An acidic protein surface with exposed hydrophobic side chains poses two problems at once: a binder must cover the greasy groups, and it must do so without leaving the neighbouring carboxylates stripped of water and unpaired. The surface here belongs to a Streptomyces acyl carrier protein, and the binder is an antibody Fv. All structures and outcomes below are computed predictions, not measurements.

Target: MDRVQITETVRECVTELIGTTAFSDDDLLADHGLDSLAGVELTLNLEDRFDITFGDDELSFEHFSKVDTIVGLIEAKLGRTVPG

Starting design: VH: QVQLVQSGAEVKKPGSSVKVSCKASGGSFFSRPLSWVRQAPGQGLEWMGWIFDVLGILNYAQKFQGRVIITADESSNTAYMELNSLKSEDTAVYYCAKGPDRESGDRFGASPHNFPIWGQGTMVTVSS VL: DIVLTQTPLSLPVSLGDQASISCRSSQSPKPFSRSNYVHWYLQKPGQSPKLLIYKFDYQFSGVPDRFSGSGSGTDFTLKISRVEAEDLGVYFCSQLQRPLIHTFGAGTKLELK

Structure prediction before any mutation:
Amino acid sequence: MDRVQITETVRECVTELIGTTAFSDDDLLADHGLDSLAGVELTLNLEDRFDITFGDDELSFEHFSKVDTIVGLIEAKLGRTVPG
Amino acid sequence: QVQLVQSGAEVKKPGSSVKVSCKASGGSFFSRPLSWVRQAPGQGLEWMGWIFDVLGILNYAQKFQGRVIITADESSNTAYMELNSLKSEDTAVYYCAKGPDRESGDRFGASPHNFPIWGQGTMVTVSS
Amino acid sequence: DIVLTQTPLSLPVSLGDQASISCRSSQSPKPFSRSNYVHWYLQKPGQSPKLLIYKFDYQFSGVPDRFSGSGSGTDFTLKISRVEAEDLGVYFCSQLQRPLIHTFGAGTKLELK
Repeated sequence: MDRVQITETVRECVTELIGTTAFSDDDLLADHGLDSLAGVELTLNLEDRFDITFGDDELSFEHFSKVDTIVGLIEAKLGRTVPG
Repeated sequence: QVQLVQSGAEVKKPGSSVKVSCKASGGSFFSRPLSWVRQAPGQGLEWMGWIFDVLGILNYAQKFQGRVIITADESSNTAYMELNSLKSEDTAVYYCAKGPDRESGDRFGASPHNFPIWGQGTMVTVSS
Repeated sequence: DIVLTQTPLSLPVSLGDQASISCRSSQSPKPFSRSNYVHWYLQKPGQSPKLLIYKFDYQFSGVPDRFSGSGSGTDFTLKISRVEAEDLGVYFCSQLQRPLIHTFGAGTKLELK
């Protein structure tokens, strides 16, 4: 998947949780209604959608604070894990 | 694959507390929510709550809010469920359960929103 | 809260029969709803539940092809094309509600006539 496809999928997962597309990729998602429970749900939905597993060092609210940081994290993981 | 091994059966009096342990082996549970589910004799399954330890987040079912305490000990790879103010209605088998544990390069085809991995269950009997 | 209604509560069969178990969710469609998060478990006597079907129609690893799931809207079905002795037990559906609240159906006991 390229970065555009990853971004589209991440934005879909966020939209499912906060109910709006009215946010930019560099906005803090907490400012758009992503609370801590929704944040947990987001990490699980992303693992399911991308068929990945986040490690302990990757699971932090800082890494999931913005679409751009989430996309960067997923992009790095997909580059390290060859699809089978 | 991760295996969940629970503590042994317990007999408790009404008004007391019980603390059930769930030790993971063959992997870690910290990177995913770990749930507690109970089953009274002859009854269905009832979700009690989960802990997502790496993020420090808990979610309890409304029915158990104020009576249940779910914790984790990373050093022993063990989760705990404590249920306070026990009543006879709390007599049940208590299970820990979690989503798939997929390590780098090792993939299992299950959603993180379901329970492919269960402990063996812990019978808690509450009687006077 | 979601209520999952399973029917029938008891399903007597002969080995080799086709079996069909229903699960209906009380959850209405919502914007961005993921009603396809209905899952199916089998609990054999004296054992922990085992995942059979996730996301209403995906077979979990190692589950025989005779198990299939389907659903639309609020109605979901588990089918067993040819019942074997190892399939006997209690079947539970489950669904996830936001914010990550899990609900189980009451169960359907598949048993010999």

Numbering runs sequentially along each chain. Binder residues are marked heavy or light; unmarked residues belong to the target. Each trial modifies the incumbent, the best design so far, and is compared with it.

Trial 1 is heavy V54W + light L100H. Heavy Val54, in CDR-H2, touches Leu59, while light Leu100, in CDR-L3, lies against Val40, Glu41 and Leu44. The design ranks far worse, and no reliable pose emerges. The bulky indole may not fit, or the polar imidazole may cover the hydrophobic patch poorly; the effects cannot be separated.

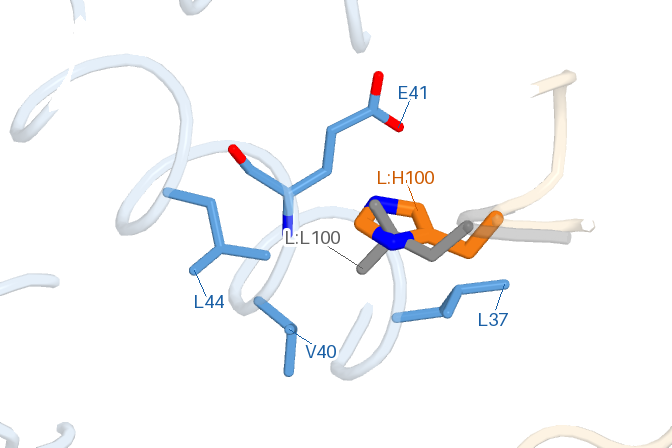
Light L100H near Val40, Glu41 and Leu44, with the old side chain gray, the new one orange and target residues blue. Here and below, any dashes link polar atoms that lie close in one sampled model; the discussion ignores those that don't recur across predictions.

Trial 2 combines heavy S111L + light P99S. Heavy Ser111 in CDR-H3 grazes Asp48, and light Pro99 rests on Leu37. Predicted affinity falls. The pose shifts, heavy Leu111 only brushes Val40 and Leu44, and light Ser99 leaves Leu37 for a faint touch on Glu41. Heavy Trp50 also loses Val40, so poorer hydrophobic cover is a plausible cause.

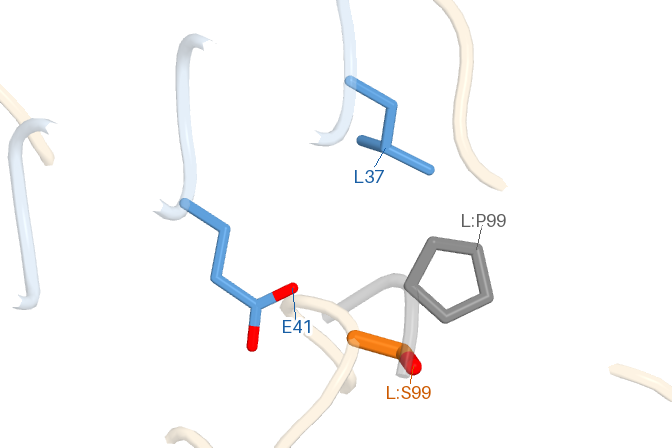
Light P99S with Leu37 and Glu41.

Trial 3, heavy N59K + light P99A, replaces two residues that both contact Leu37. The modelled interaction gets much weaker, and the binder cannot be placed with confidence. A charge beside that leucine, or a smaller side chain over it, could be responsible.

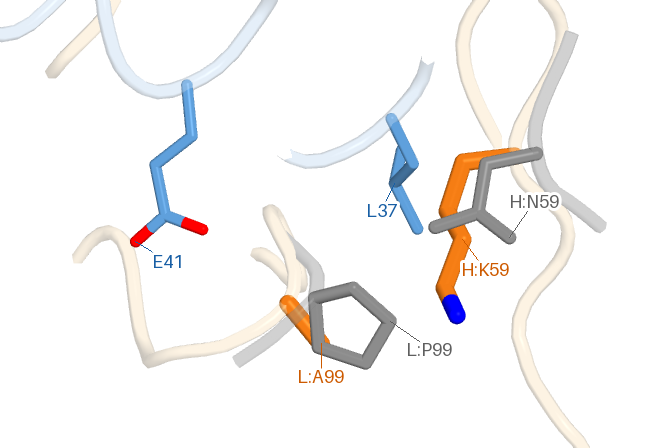
Light P99A and heavy N59K with Leu37 and Glu41.

Trial 4 tests heavy S31T + light P31Y. Heavy Ser31 in CDR-H1 hydrogen-bonds to Asp56; light Pro31 in CDR-L1 has no stable partner. The modelled interface improves, and this becomes the incumbent. In a shifted pose, heavy Thr31 sits against Asp56, while light Tyr31 hydrogen-bonds to Glu41 and lies against it and Leu44. Tyrosine's ring and hydroxyl suit such a mixed surface, though both swaps and the shift may contribute.

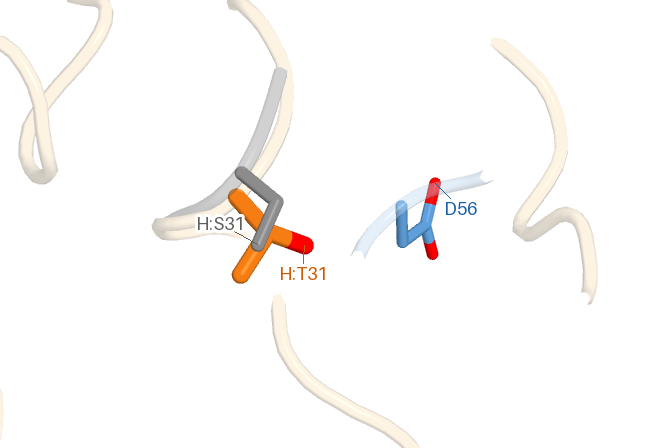
Heavy S31T beside Asp56, with the old binder laid onto the new pose.

Trial 5 makes the single swap heavy V54K, at a valine that has no steady contact in the current pose. Predicted affinity rises, and the lysine is kept. It hydrogen-bonds to the backbone of Asp56 and Leu59. A slender, flexible chain ending in a positive charge probably reaches polar groups on this acidic loop that valine cannot satisfy.

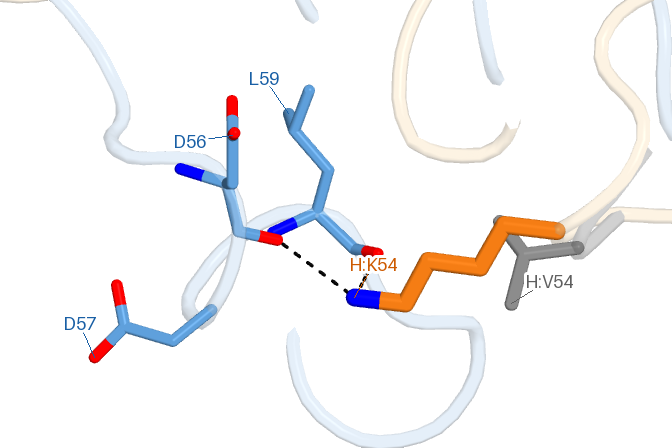
Heavy V54K with Asp56, Asp57 and Leu59.

Trial 6, heavy D101G, removes a CDR-H3 carboxylate with no regular target partner. The ranking is essentially unchanged, so the incumbent stays. Heavy Gly101 merely skims Asp56. Deleting a negative charge apparently achieves little when it is not engaged with the target.

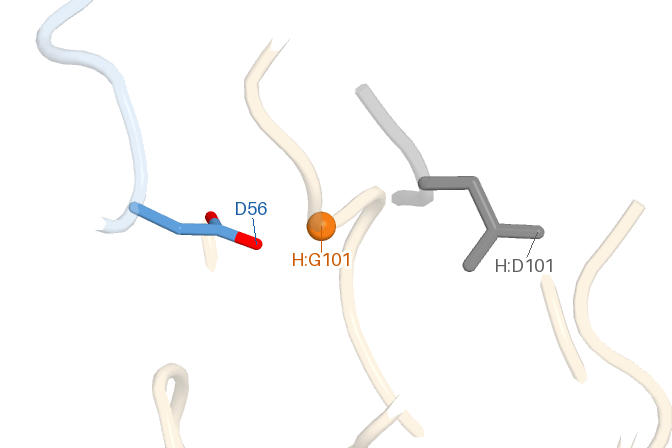
Heavy D101G near Asp56.

Trial 7 pairs heavy I57V + light F32N. Heavy Ile57 touches Ser36 and Leu37, and light Phe32 touches Leu17, Glu41 and Asn45. The design ranks better and takes over as incumbent. The pose moves again: heavy Val57 adds Val40 and Phe61 to its contacts, while light Asn32 just grazes Glu16. Heavy Arg32 exchanges a salt bridge with Asp56 for one with Glu47, and heavy Pro33 regains Leu44. The smaller side chains may let the whole binder seat better.

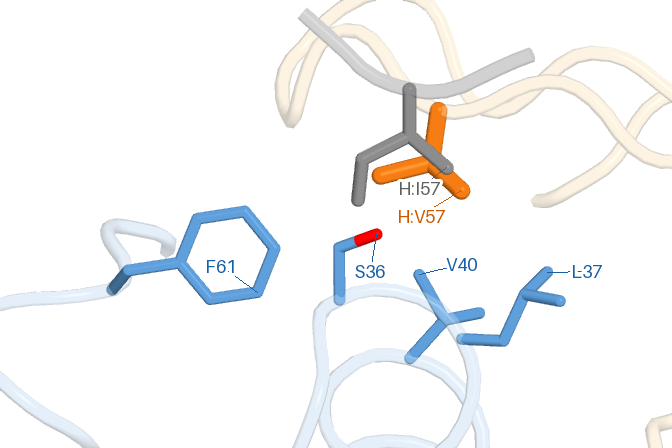
Heavy I57V with Ser36, Leu37, Val40 and Phe61.

Trial 8 is heavy N59D + R102T. Heavy Asn59 lies on Leu37; heavy Arg102 lies on Thr53 and hydrogen-bonds to the backbone of Ile52. The modelled interface deteriorates sharply. Both replacements make only marginal contact, and heavy Lys54 loses a salt bridge that it has by now formed with Asp56. Shortening the arginine may matter, as may making the binder more negative against an acidic target.

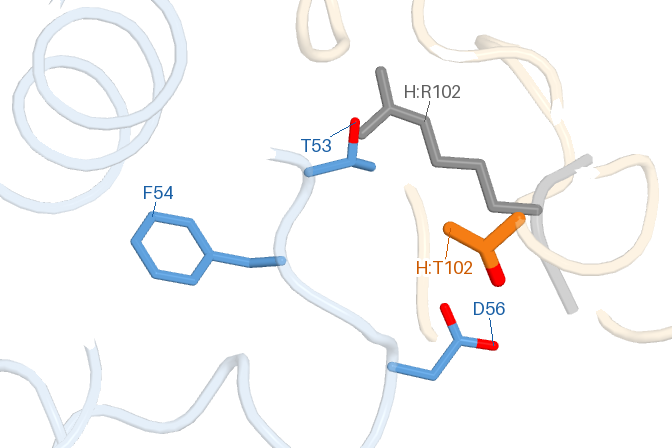
Heavy R102T with Thr53, Phe54 and Asp56, the old binder laid onto the new pose.

Trial 9, heavy L58R, alters a CDR-H2 residue that scarcely reaches Leu37. Predicted affinity holds about level, and the swap is not kept. The arginine is equally peripheral and finds no acidic partner, which suggests that positive charge needs the right placement to help.

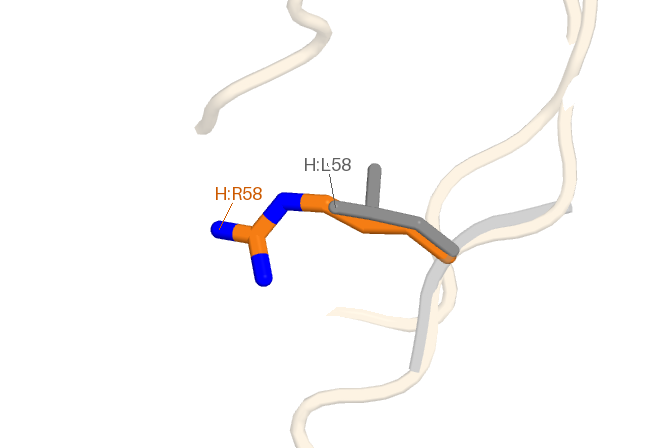
Heavy L58R, with no target residue close enough to draw.

Trial 10 joins heavy F108L + light Y31D. Heavy Phe108 has no lasting contact, whereas light Tyr31 hydrogen-bonds to Glu41. The modelled interaction gets weaker. Neither new residue engages the target, and light Ser33 loses a hydrogen bond to Glu16. The aspartate is the likelier cause, since it replaces a donor with a charge that Glu41 would repel.

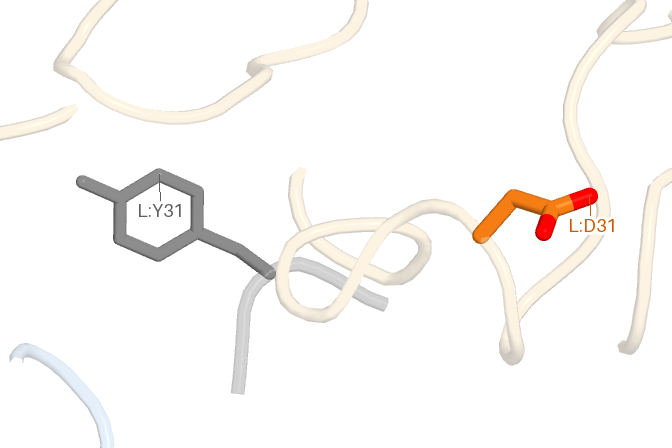
Light Y31D, with the old binder laid onto the new pose and no target residue near enough to draw.

Trial 11 introduces heavy P112R + light N32G. Heavy Pro112 rests on Leu44 and Asp48, and light Asn32 brushes Glu16. This design ranks worse. Heavy Arg112 gains a salt bridge to Asp51 but gives up the proline's packing, while light Gly32 stays marginal. Heavy Lys54 loses Asp56 and heavy Leu55 loses Leu59. The new ion pair seemingly cannot repay these losses, and both swaps may loosen their loops.

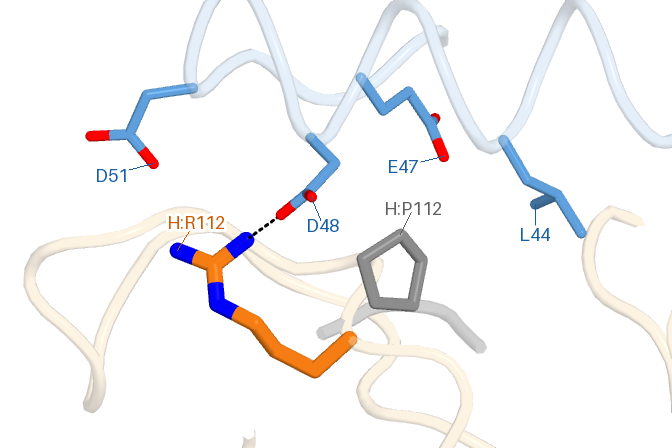
Heavy P112R with Leu44, Asp48 and Asp51.

Trial 12 is heavy T31K + R107L. Heavy Thr31 touches Asp56 and Leu59; heavy Arg107 now has no consistent partner. Predicted affinity drops. Heavy Lys31 contacts Asp56 without a salt bridge and loses Leu59, and heavy Leu107 only grazes Thr53. Heavy Lys54 also loses its bridge to Asp56, so a second lysine may crowd the first.

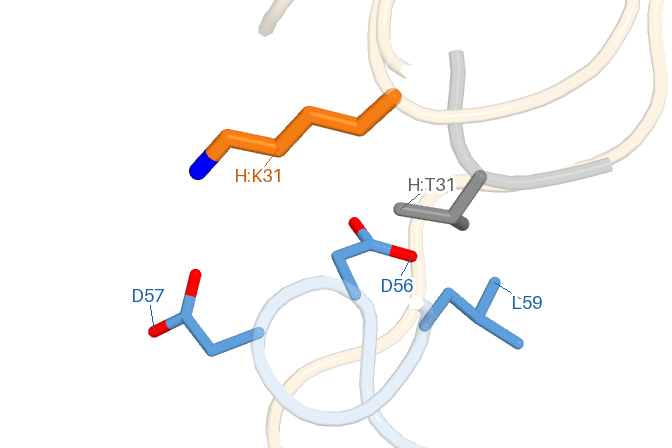
Heavy T31K with Asp56, Asp57 and Leu59.

Trial 13 makes light P99Y alone, replacing the proline on Leu37. The modelled interaction gets stronger, giving a new incumbent. Light Tyr99 retains Leu37, and its backbone hydrogen-bonds to Glu41, using an amide hydrogen that proline lacks. Serine and alanine have that hydrogen too, yet ranked worse in their paired trials, so the gain probably also needs a side chain large enough to cover Leu37.

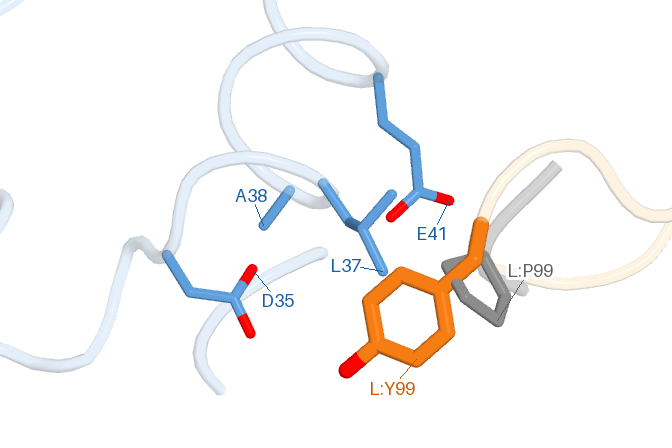
Light P99Y with Leu37, Ala38 and Glu41.

Trial 14 combines heavy S104L + light L100S. Heavy Ser104 has no settled contact, and light Leu100 lies against Glu41 and Leu44. The modelled interface deteriorates. Heavy Leu104 remains unengaged, light Ser100 hardly reaches either residue, and neighbouring light Arg98 loses its salt bridge to Glu41. The leucine at light 100 likely both covers Leu44 and supports its neighbour.

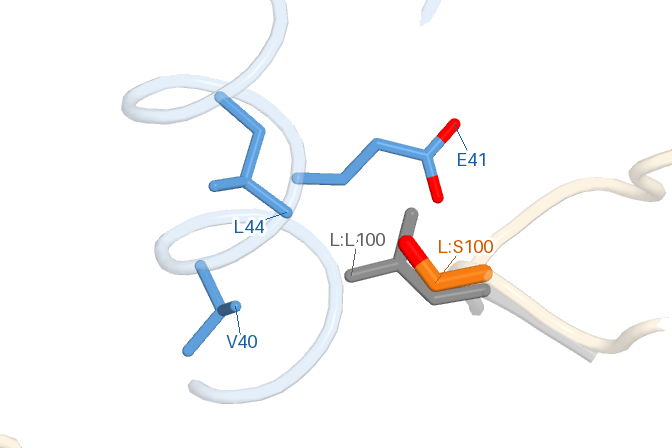
Light L100S with Val40, Glu41 and Leu44.

Trial 15 tests heavy L55E + S111V. Heavy Leu55 spans Leu59, Ser60 and Phe61, while heavy Ser111 skims Asp48. Predicted affinity falls steeply. Heavy Val111 now sits on Asp48, and heavy Glu55 keeps Ser60 and Phe61, even hydrogen-bonding to the Phe61 backbone. However, heavy residues 31, 52 and 55 all lose Leu59. Uncovering that leucine and bringing a carboxylate into a hydrophobic patch probably outweigh the new bond.

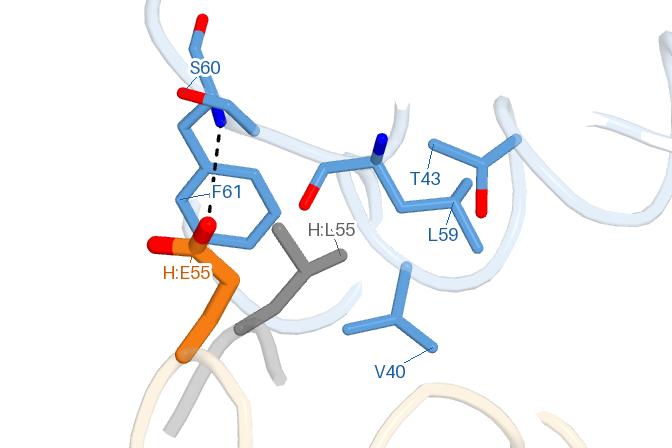
Heavy L55E with Leu59, Ser60 and Phe61.

Trial 16 is light R98I + Y99F. Light Arg98 forms a salt bridge with Glu41, lies on Leu17 and hydrogen-bonds to its backbone; light Tyr99 contacts Leu37 and Glu41. The design ranks far worse. Light Phe99 preserves the tyrosine's contacts and adds Ala38, but light Ile98 retains only the packing on Leu17. Light Tyr31 also loses its bond to Glu41. This points to the missing arginine, though no variant isolates it.

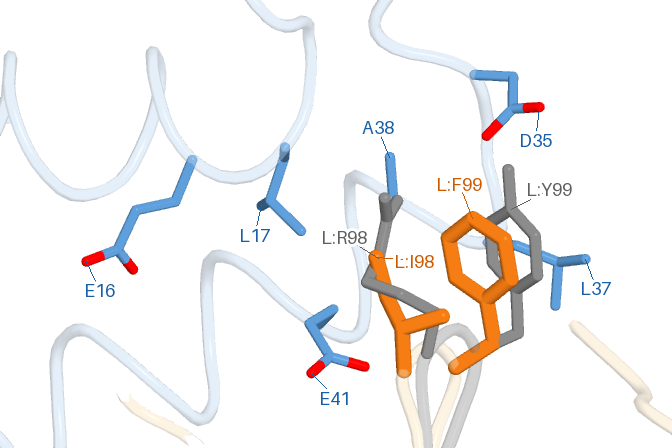
Light R98I + Y99F with Leu17, Leu37, Ala38 and Glu41.

Trial 17 pairs heavy H113L + light Y31H. Heavy His113 lies against Leu44, Asn45 and Asp48 and hydrogen-bonds to Asn45; light Tyr31 bonds to Glu41. The modelled interaction gets much weaker. Neither replacement holds a steady contact. Leucine cannot supply the histidine's hydrogen bond, and histidine is probably too short to replace the tyrosine, so either loss could be costly.

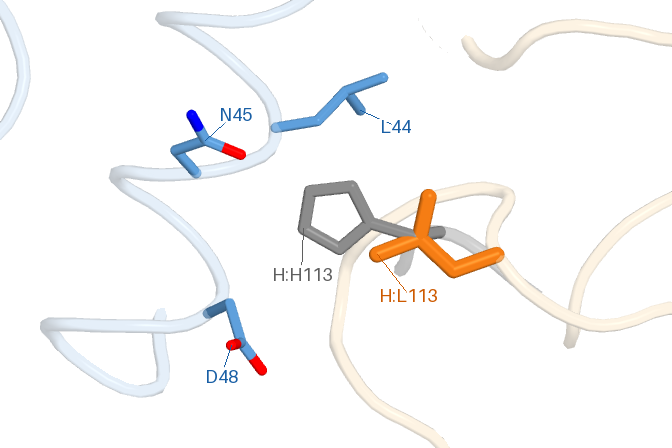
Heavy H113L with Leu44, Asn45 and Asp48.

Trial 18 makes heavy R32Q + S104T. Heavy Arg32 forms a salt bridge with Glu47, and heavy Ser104 has no regular partner. Predicted affinity is about the same, and the incumbent stands. Neither new residue holds on to the target, so this bridge appears dispensable, perhaps because water competes well for it.

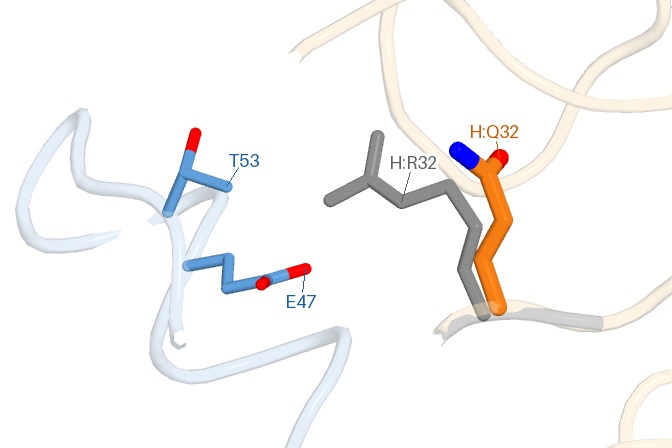
Heavy R32Q with Glu47 and Thr53.

The best design overall is that of trial 13, carrying heavy S31T + V54K + I57V and light P31Y + F32N + P99Y. It ranks far better than the start, and its interface is predicted with confidence.

Final design: VH: QVQLVQSGAEVKKPGSSVKVSCKASGGSFFTRPLSWVRQAPGQGLEWMGWIFDKLGVLNYAQKFQGRVIITADESSNTAYMELNSLKSEDTAVYYCAKGPDRESGDRFGASPHNFPIWGQGTMVTVSS VL: DIVLTQTPLSLPVSLGDQASISCRSSQSPKYNSRSNYVHWYLQKPGQSPKLLIYKFDYQFSGVPDRFSGSGSGTDFTLKISRVEAEDLGVYFCSQLQRYLIHTFGAGTKLELK

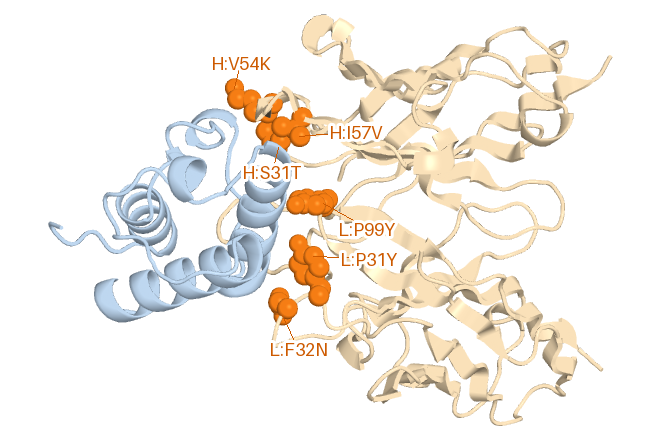
The final complex, target pale blue and binder pale orange, with side chains that differ from the start as orange spheres.

For this target, the predictions favor continuous cover of Leu37, Val40, Leu44, Leu59 and Phe61. Heavy Trp50, Phe52, Leu55, Val57 and Pro112 supply much of it, together with light Leu100 and an aromatic ring at light 99. Alongside that cover, they favor well-placed donors: light Arg98, light Tyr31 and the backbone of light 99 for Glu41, heavy His113 for Asn45, and heavy Lys54 for Asp56. Only the swaps to heavy Lys54 and light Tyr99 show a predicted gain in isolation; most other preferences are inferred from pairs.

The predictions disfavor new carboxylates at heavy 55, heavy 59 or light 31, charge of either sign at heavy 59, and small side chains at light 99 or 100. Positive charge is favored only where it reaches a partner without displacing existing packing.